# Mutating an antibody Fv against a Thiotrichaceae thioredoxin family protein

The target is a thioredoxin family protein from Thiotrichaceae, possibly just one domain of it. The site spans a helix, the loop that follows it, and a strand nearer the C-terminus.

Target sequence: MTQVTFVKKKLENGDWCAKCNDVSARLEKDGTAGFIDRTVVADLADPKSEGIQLAEQYSMDRAPFFVVKDSETNSVEVFDVYFKFKRHMERFAKTA

Starting Fv: VH: QVQLVQSGAEVKKPGSSVKVSCKASGGEGDGSRRSWVRQAPGQGLEWMGGILSMFKVANYAQKFQGRVTITADESSAYMELSSLRSEDTAVYYCATFGIPADEDPEGYWGQGTLVTVSS VL: DIQMTQSPSTLSASVGDRVTITCRASQNVADYLAWYQQKPGKAPNLLIYKTSNAHTGVPSRFSGSGSGTEFTLTISSLQPDDLATYYCQQDVLPHTFGQGTKVEVK

Modelled complex:
Amino acid sequence: MTQVTFVKKKLENGDWCAKCNDVSARLEKDGTAGFIDRTVVADLADPKSEGIQLAEQYSMDRAPFFVVKDSETNSVEVFDVYFKFKRHMERFAKTA
Amino acid sequence: QVQLVQSGAEVKKPGSSVKVSCKASGGEGDGSRRSWVRQAPGQGLEWMGGILSMFKVANYAQKFQGRVTITADESSAYMELSSLRSEDTAVYYCATFGIPADEDPEGYWGQGTLVTVSS
Amino acid sequence: DIQMTQSPSTLSASVGDRVTITCRASQNVADYLAWYQQKPGKAPNLLIYKTSNAHTGVPSRFSGSGSGTEFTLTISSLQPDDLATYYCQQDVLPHTFGQGTKVEVK
């Protein structure tokens, strides 16, 4: 089983980061939003938000990012570049 | 290419504090991540802590909790170590590392800052 | 914190020898392991990231392998320029380094 978490950054003023909006729009346009199992927030106003905890766990200092977990192999892949996420998921889907 | 440039060597008395700066220059920027590693004379590398500046969170090795503070601004990171002891004499490095997903992480290190603690 | 244990602490080998350094993590770090080379008087340099990926410009004689808790750095044919201390470092926060392996060239 593969679990895909999409992490978006929320600025202190409540707005999404600009790249987060761009990538979200690309997920919809490309039809890849269906790969996302859950979306979580890295809320700059809340250091304990799940998105920040994930960023700390994987030493990811960019947003948005994707965490792709494979429960059978216990492998984790983390992507901060949309095209790399898309290519990975398309290749993975072909082999599944 | 990004270059990490650290502030100069310092001589400190026991009980005082030191603050070392680390500025990124050249290339596309900061990689946003800064870690601090020290090396006492003749000893190995010891991670002290780091900051994810994009998310404004810092993490510290348990050994340094309560004595170290790591901060950052747009291009620079700072490490402050308080209550200095003679065993804190070391070269202090800043570095960018710990990008688990990237194909070829930058892996840059500053030139090091010697901090000598003596009475 | 995750403890990283390297072996051996020191080794001495001849030019052309195959050299193997091991690193054991106290907990599973998946493939989040890096290897650094530090030549005397210099800052460390990244050699290998994510267990087996060579950093740009690293000679092909350096390779990494392993997973989970046990990792290996191999130098397929030791060169005089490889005189250095080598450190493993796990990339799961909080980061930790192994104690180092000093490689001497006979």
């Amino acid at each position: 089983m593969t679990q895909v978490t999409f992490v978006k950054k929320k600025l202190e003023n409540g707005d999404w980061c600009a790249k987060c909006n761009d990538v979200s729009a690309r997920l919809e346009k490309d039809g890849t939003a269906g790969f996302i199992d859950r979306t979580v927030v890295a809320d700059l106003a809340d250091p304990k938000s799940e998105g920040i905890q994930l960023a700390e766990q994987y030493s990811m200092d960019r947003a948005p990012f994707f965490v792709v977990k494979d429960s059978e192999t216990n492998s984790v892949e983390v992507f901060d570049v949309y095209f790399k996420f898309k290519r990975h998921m398309e290749r993975f889907a072909k082999t599944a | 290419q990004v270059q990490l440039v650290q502030s100069g060597a310092e001589v400190k008395k026991p009980g005082s504090s030191v603050k070392v700066s680390c500025k990124a220059s050249g290339g596309e920027g900061d990689g946003s991540r800064r870690s601090w590693v020290r090396q006492a004379p003749g000893q190995g590398l010891e991670w002290m802590g780091g900051i994810l500046s994009m998310f404004k969170v810092a993490n510290y090795a348990q050994k340094f909790q309560g004595r170290v503070t790591i901060t950052a601004d747009e291009s620079s990171a700072y490490m402050e170590l308080s209550s200095l002891r003679s065993e804190d004499t070391a070269v202090y490095y800043c570095a960018t590392f710990g990008i688990p997903a990237d194909e070829d992480p930058e892996g840059y290190w500053g030139q090091g800052t010697l901090v000598t603690v003596s009475s | 914190d995750i403890q990283m244990t390297q072996s051996p602490s020191t080794l001495s080998a001849s030019v052309g020898d195959r050299v193997t350094i091991t690193c054991r993590a106290s907990q599973n770090v998946a493939d989040y392991l890096a290897w650094y080379q530090q030549k005397p008087g210099k800052a460390p340099n990244l050699l290998i990231y994510k267990t087996s990926n060579a950093h740009t410009g690293v000679p092909s004689r350096f390779s990494g392998s392993g997973s989970g808790t046990e990792f290996t750095l191999t130098i397929s044919s030791l060169q005089p320029d490889d005189l250095a201390t080598y450190y493993c470092q796990q990339d799961v926060l909080p980061h930790t380094f192994g104690q180092g392996t000093k490689v001497e060239v006979k």

Nothing here has been checked at the bench: structures and outcomes are all model predictions.

Binder residues are labelled HC (heavy chain) or LC (light chain), and unlabelled residues are the target's. Numbering is sequential along each chain. Initially, CDR-H1 and CDR-H2 surround loop residue D61, while the LC reaches helix residues E56 and Y58 and strand residues V76 and E77. Each variant is compared with its parent, the best design so far.

## 1. HC G31V and HC F55L

HC G31V with HC F55L is flagged as sharply down in predicted affinity. HC F55 lies against K9, A42, I52, A55 and D61–A63, whereas leucine keeps only I52 and D61, so it probably underfills this patch. HC V31 also loses the glycine's faint contact with the loop.

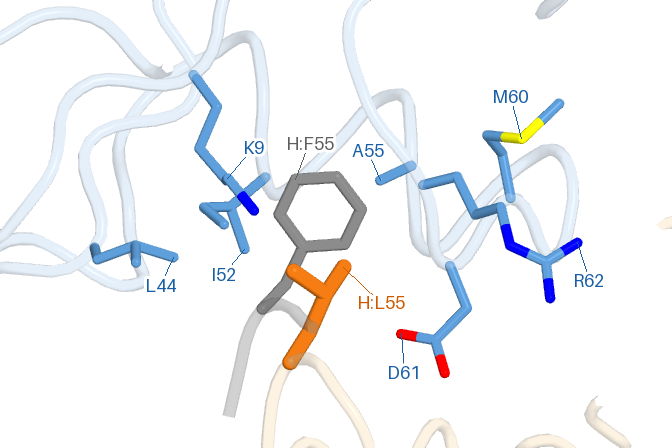
HC F55L near I52, A55, D61 and R62, with the old side chain gray, the new one orange and target residues blue. Here and below, any dashes link polar atoms that lie close in one sampled model; the text follows the consensus of the predictions, so the two can differ.

## 2. HC L52T and HC M54Y

In silico, affinity with HC L52T and HC M54Y falls far below the parent's. In the parent's CDR-H2, HC L52 covers A55, E56, S59 and D61, and HC M54 meets K9, D61 and R62. The variant has no reliable pose, so lost hydrophobic surface or a crowding ring are only guesses.

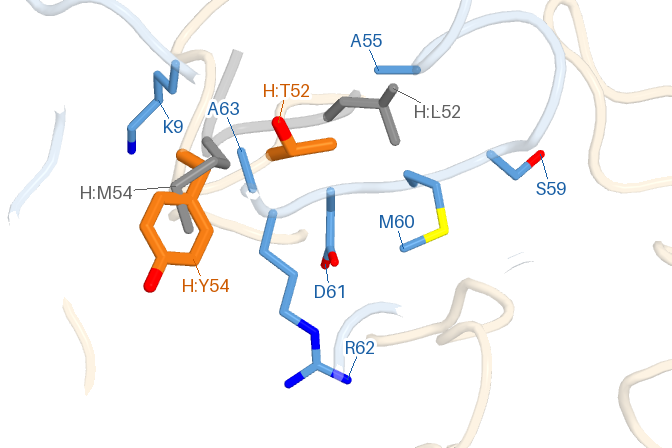
HC L52T and HC M54Y near K9, A55 and S59–A63.

## 3. HC G31S and LC Y32H

The HC G31S, LC Y32H variant is predicted to bind about as well as the parent. Histidine gives up the tyrosine's Y58 contact and its hydrogen bond to the V76 backbone, while serine only grazes R62. HC L52 picks up M60, which may compensate.

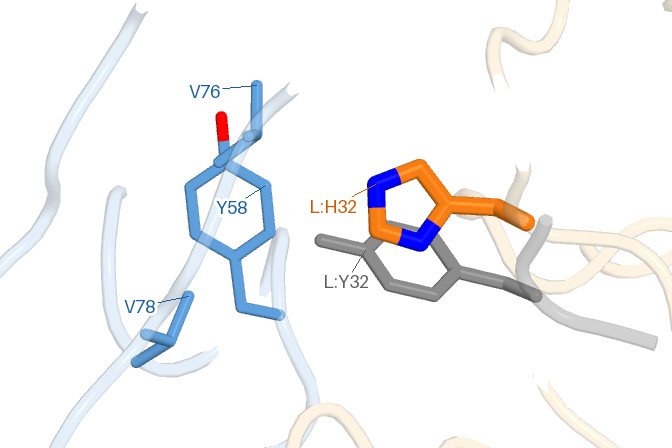
LC Y32H beside Y58, V76 and V78.

## 4. LC Y32R and LC V92L

LC Y32R plus LC V92L is predicted to benefit binding. Arginine keeps the bond to the V76 backbone and rests against that residue. It leaves Y58, but the longer LC L92 reaches Q57 and Y58, where valine made no lasting contact. LC N28, LC A30 and LC D31 also engage N74, suggesting that CDR-L1 sits better along the strand. This becomes the parent.

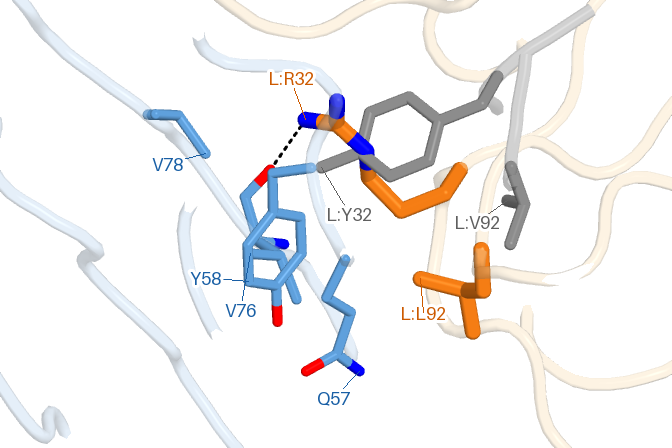
LC Y32R and LC V92L with Q57, Y58, V76 and V78.

## 5. HC S53L and HC M54L

Applied to this parent, HC S53L and HC M54L are predicted to be very detrimental. Both original residues hydrogen-bond to D61 through their backbones, and neither leucine does. HC R33 gains a salt bridge to D61, but that appears a poor substitute for the backbone grip.

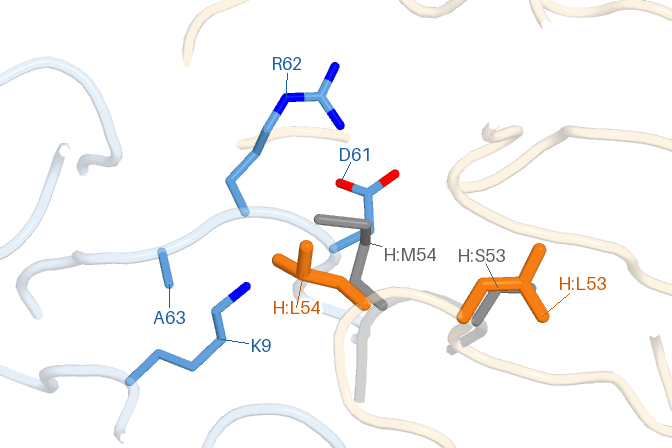
HC S53L and HC M54L around K9 and D61–A63.

## 6. HC M54K and LC D31T

HC M54K with LC D31T registers a steep drop in predicted affinity. Lysine only brushes K9, L44 and D61, and the backbone bonds to D61 from HC positions 53 and 54 disappear. Threonine abandons the aspartate's hold on N74, S75 and V76. With both regions disturbed, neither mutation can be singled out.

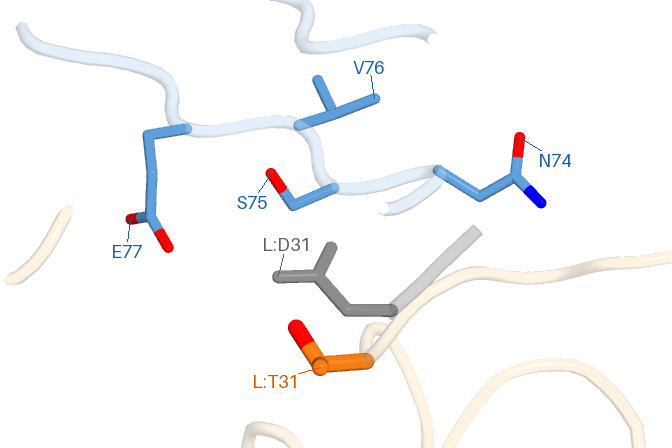
LC D31T along N74–E77.

## 7. LC D31T and LC R32S

Modelled affinity with LC D31T and LC R32S declines greatly. Both original residues bond to the V76 backbone, and neither replacement keeps steady contact. The HC gains some packing, so the likely cause is CDR-L1 letting go of the strand.

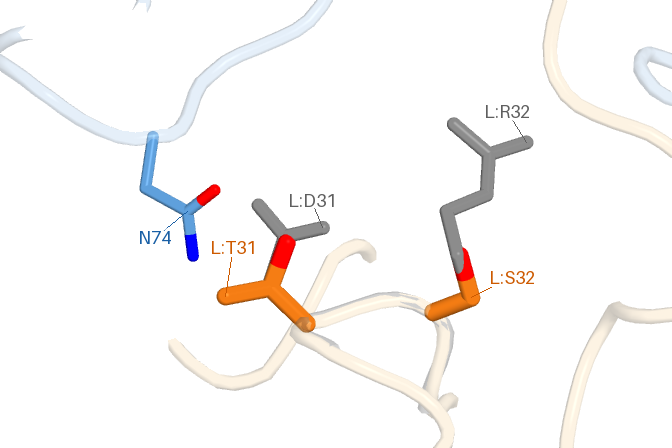
LC D31T and LC R32S near N74, with the old binder overlaid on the new pose.

## 8. LC D91L and LC L92F

The LC D91L, LC L92F variant is a much worse predicted binder. LC position 91 skims Q57 either way, while phenylalanine keeps Q57 but loses Y58. LC D31 also loses its bonds to N74 and V76, so these CDR-L3 changes may displace neighbouring CDR-L1.

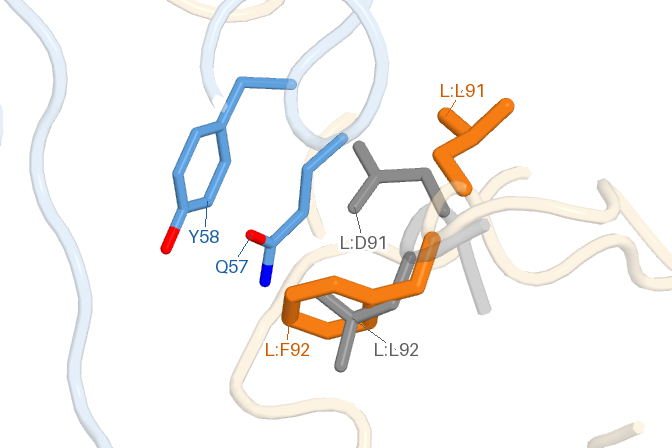
LC D91L and LC L92F beside Q57 and Y58.

## 9. HC S53N and HC D102T

HC S53N plus HC D102T is likely neutral for binding. Asparagine preserves the backbone bond to D61, which fits a position that tolerates small polar residues. In CDR-H3, threonine loses the aspartate's V78 backbone bond and F79 contact with little apparent cost.

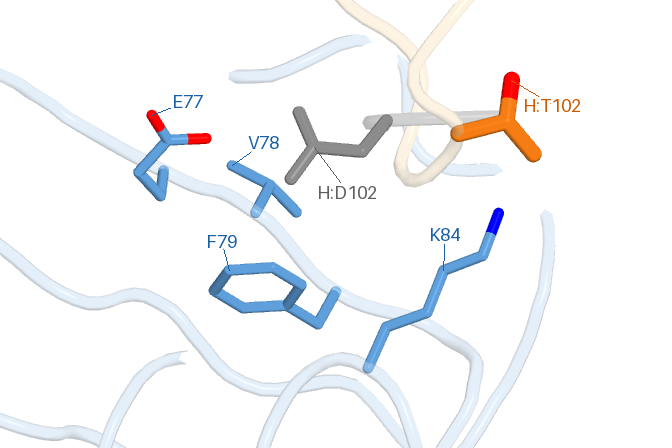
HC D102T near E77–F79 and K84.

## 10. LC N28S and LC L92V

LC N28S and LC L92V are predicted to leave binding about unchanged. Serine drops the hydrogen bond to N74, and valine touches Q57 but not Y58. Since this reverses LC V92L, it hints that arginine matters more in variant 4, although LC N28S clouds the comparison.

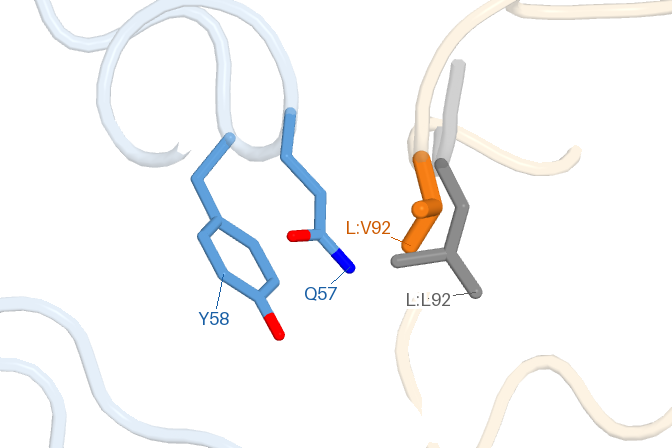
LC L92V beside Q57 and Y58.

## 11. HC L52N and HC K56Y

HC L52N with HC K56Y sends predicted affinity far down. No trustworthy pose emerges. In the parent, HC K56 hardly reaches E12, whereas HC L52 spans A55, E56 and S59–D61. As in variant 2, making that leucine polar is the leading suspect, but it is never mutated alone.

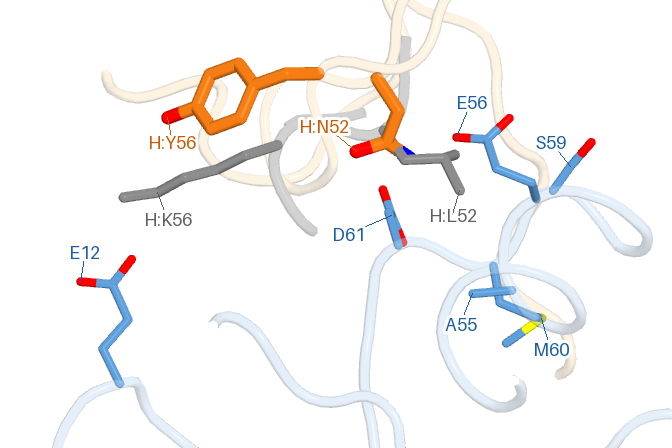
HC L52N and HC K56Y with E12, A55, E56 and S59–D61.

## 12. HC A101T and LC L93G

In silico, affinity with HC A101T and LC L93G is on par with the parent's. Threonine makes firmer contact with M60 than alanine does. Glycine loses the leucine's contact with E56, and the HC N59 bond to E56 goes too. The gain and losses may cancel.

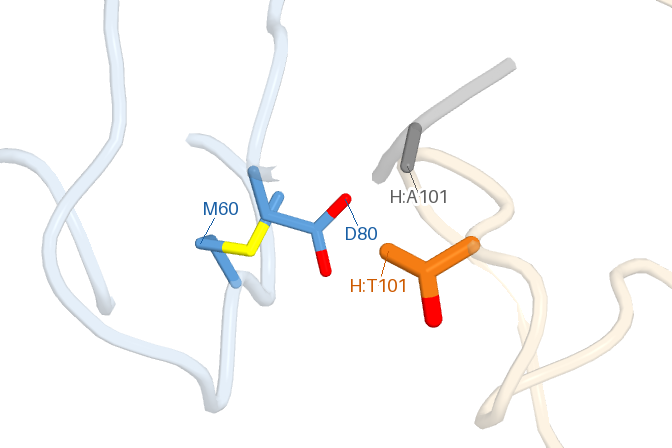
HC A101T near M60 and D80, with the old binder overlaid on the new pose.

## 13. HC F55I and HC E103D

The HC F55I, HC E103D variant is expected to bind far worse than the parent. Its placement is too uncertain to read contacts from. Since HC E103 only grazes K84 in the parent, losing the broad HC F55 ring is the likelier cause, echoing variant 1.

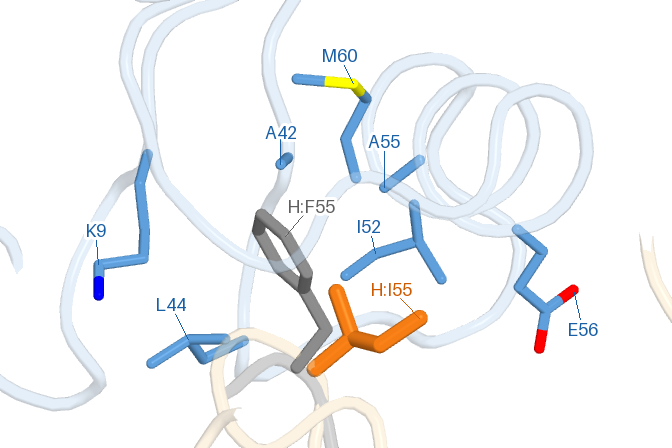
HC F55I among K9, A42, L44, I52, A55 and M60.

## 14. HC E103K and LC A30T

HC E103K plus LC A30T is likely to make little difference to binding. Lysine trades a marginal K84 contact for a salt bridge with D80, perhaps too exposed to add much. Threonine keeps N74 and adds V76, but LC R32 stops leaning on V76.

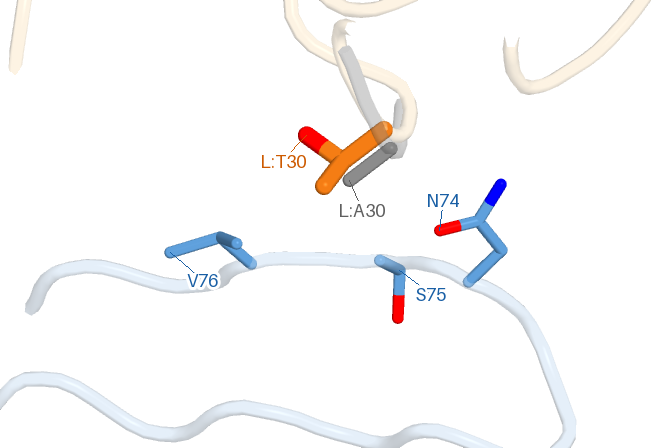
LC A30T along N74–V76.

## 15. HC V57F and LC A30R

HC V57F and LC A30R are predicted to harm binding severely. In the parent, HC V57 nestles against P47, I52 and E56, and LC A30 against N74. Both replacements are much larger and could crowd the interface, but without a dependable pose that remains speculation.

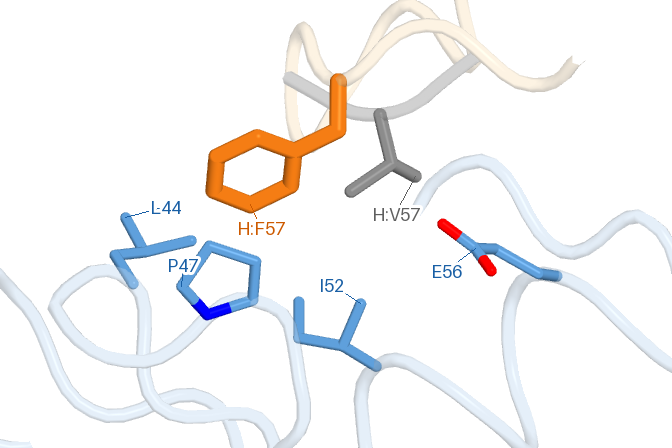
HC V57F near L44, P47, I52 and E56.

## 16. LC A30Y and LC D31N

LC A30Y with LC D31N is flagged as up in predicted affinity. Tyrosine extends the alanine's N74 contact across S75 and V76, so there is room for bulk here. Asparagine retains the aspartate's strand contacts and replaces a like-charge approach to E77 with a hydrogen bond. Framework residue LC S67 also bonds to N74. Both mutations plausibly help, and both carry forward.

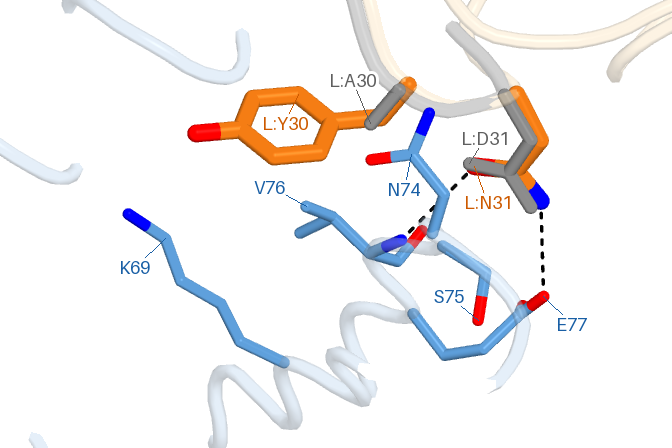
LC A30Y and LC D31N with K69 and N74–E77.

## 17. HC S32G and LC H95M

Modelled affinity with HC S32G and LC H95M improves over the parent's. Locally both lose something: the serine's backbone bond to D61 and the histidine's hydrogen bond to S59. However, the HC G29 and HC G31 backbones now bond to R62 and D61 respectively, and HC R33 bonds to the E56 backbone. Glycine may let CDR-H1 settle closer, though its effect is not isolated. Both mutations are kept.

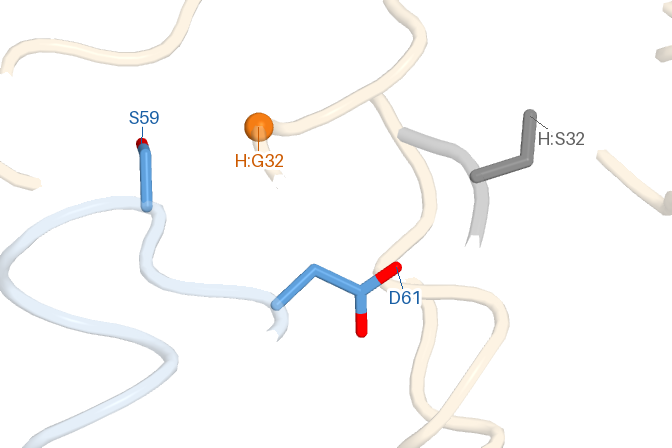
HC S32G near S59 and D61, with the old binder overlaid on the new pose.

## The resulting design

Variant 17 is the best overall, with a confidently modelled interface and far better predicted binding than the start. It carries HC S32G plus LC A30Y, LC D31N, LC Y32R, LC V92L and LC H95M.

Final Fv: VH: QVQLVQSGAEVKKPGSSVKVSCKASGGEGDGGRRSWVRQAPGQGLEWMGGILSMFKVANYAQKFQGRVTITADESSAYMELSSLRSEDTAVYYCATFGIPADEDPEGYWGQGTLVTVSS VL: DIQMTQSPSTLSASVGDRVTITCRASQNVYNRLAWYQQKPGKAPNLLIYKTSNAHTGVPSRFSGSGSGTEFTLTISSLQPDDLATYYCQQDLLPMTFGQGTKVEVK

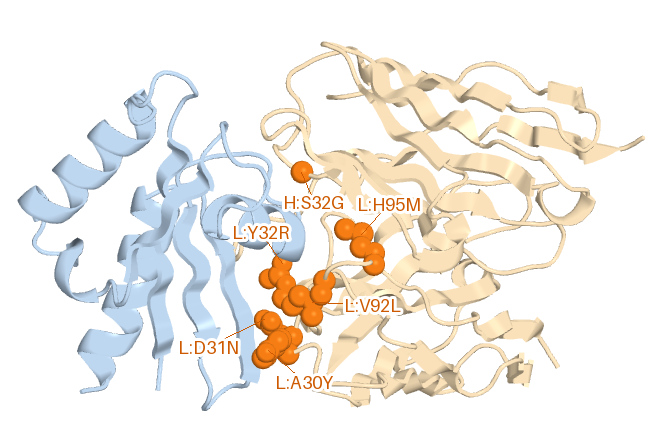
The final complex, with the target pale blue, the binder pale orange and side chains that differ from the start as orange spheres.

## What this target wants

The predictions favor a backbone grip on D61 from CDR-H1 and CDR-H2, with hydrophobic side chains alongside: leucine at HC 52, methionine at HC 54, phenylalanine at HC 55 and compact valine at HC 57. Serine or asparagine suits HC 53, and glycine appears to suit HC 32.

On the N74–E77 strand, they favor tyrosine at LC 30, an uncharged amide at LC 31 and arginine at LC 32 to reach the V76 backbone. CDR-H3 seems more forgiving, and leucine or valine fits LC 92.

The changes to avoid, judging from paired mutations, are polar residues at HC 52, replacing HC M54, aliphatic residues at HC 55, threonine at LC 31 and added bulk at HC 53, HC 57 or LC 91–92.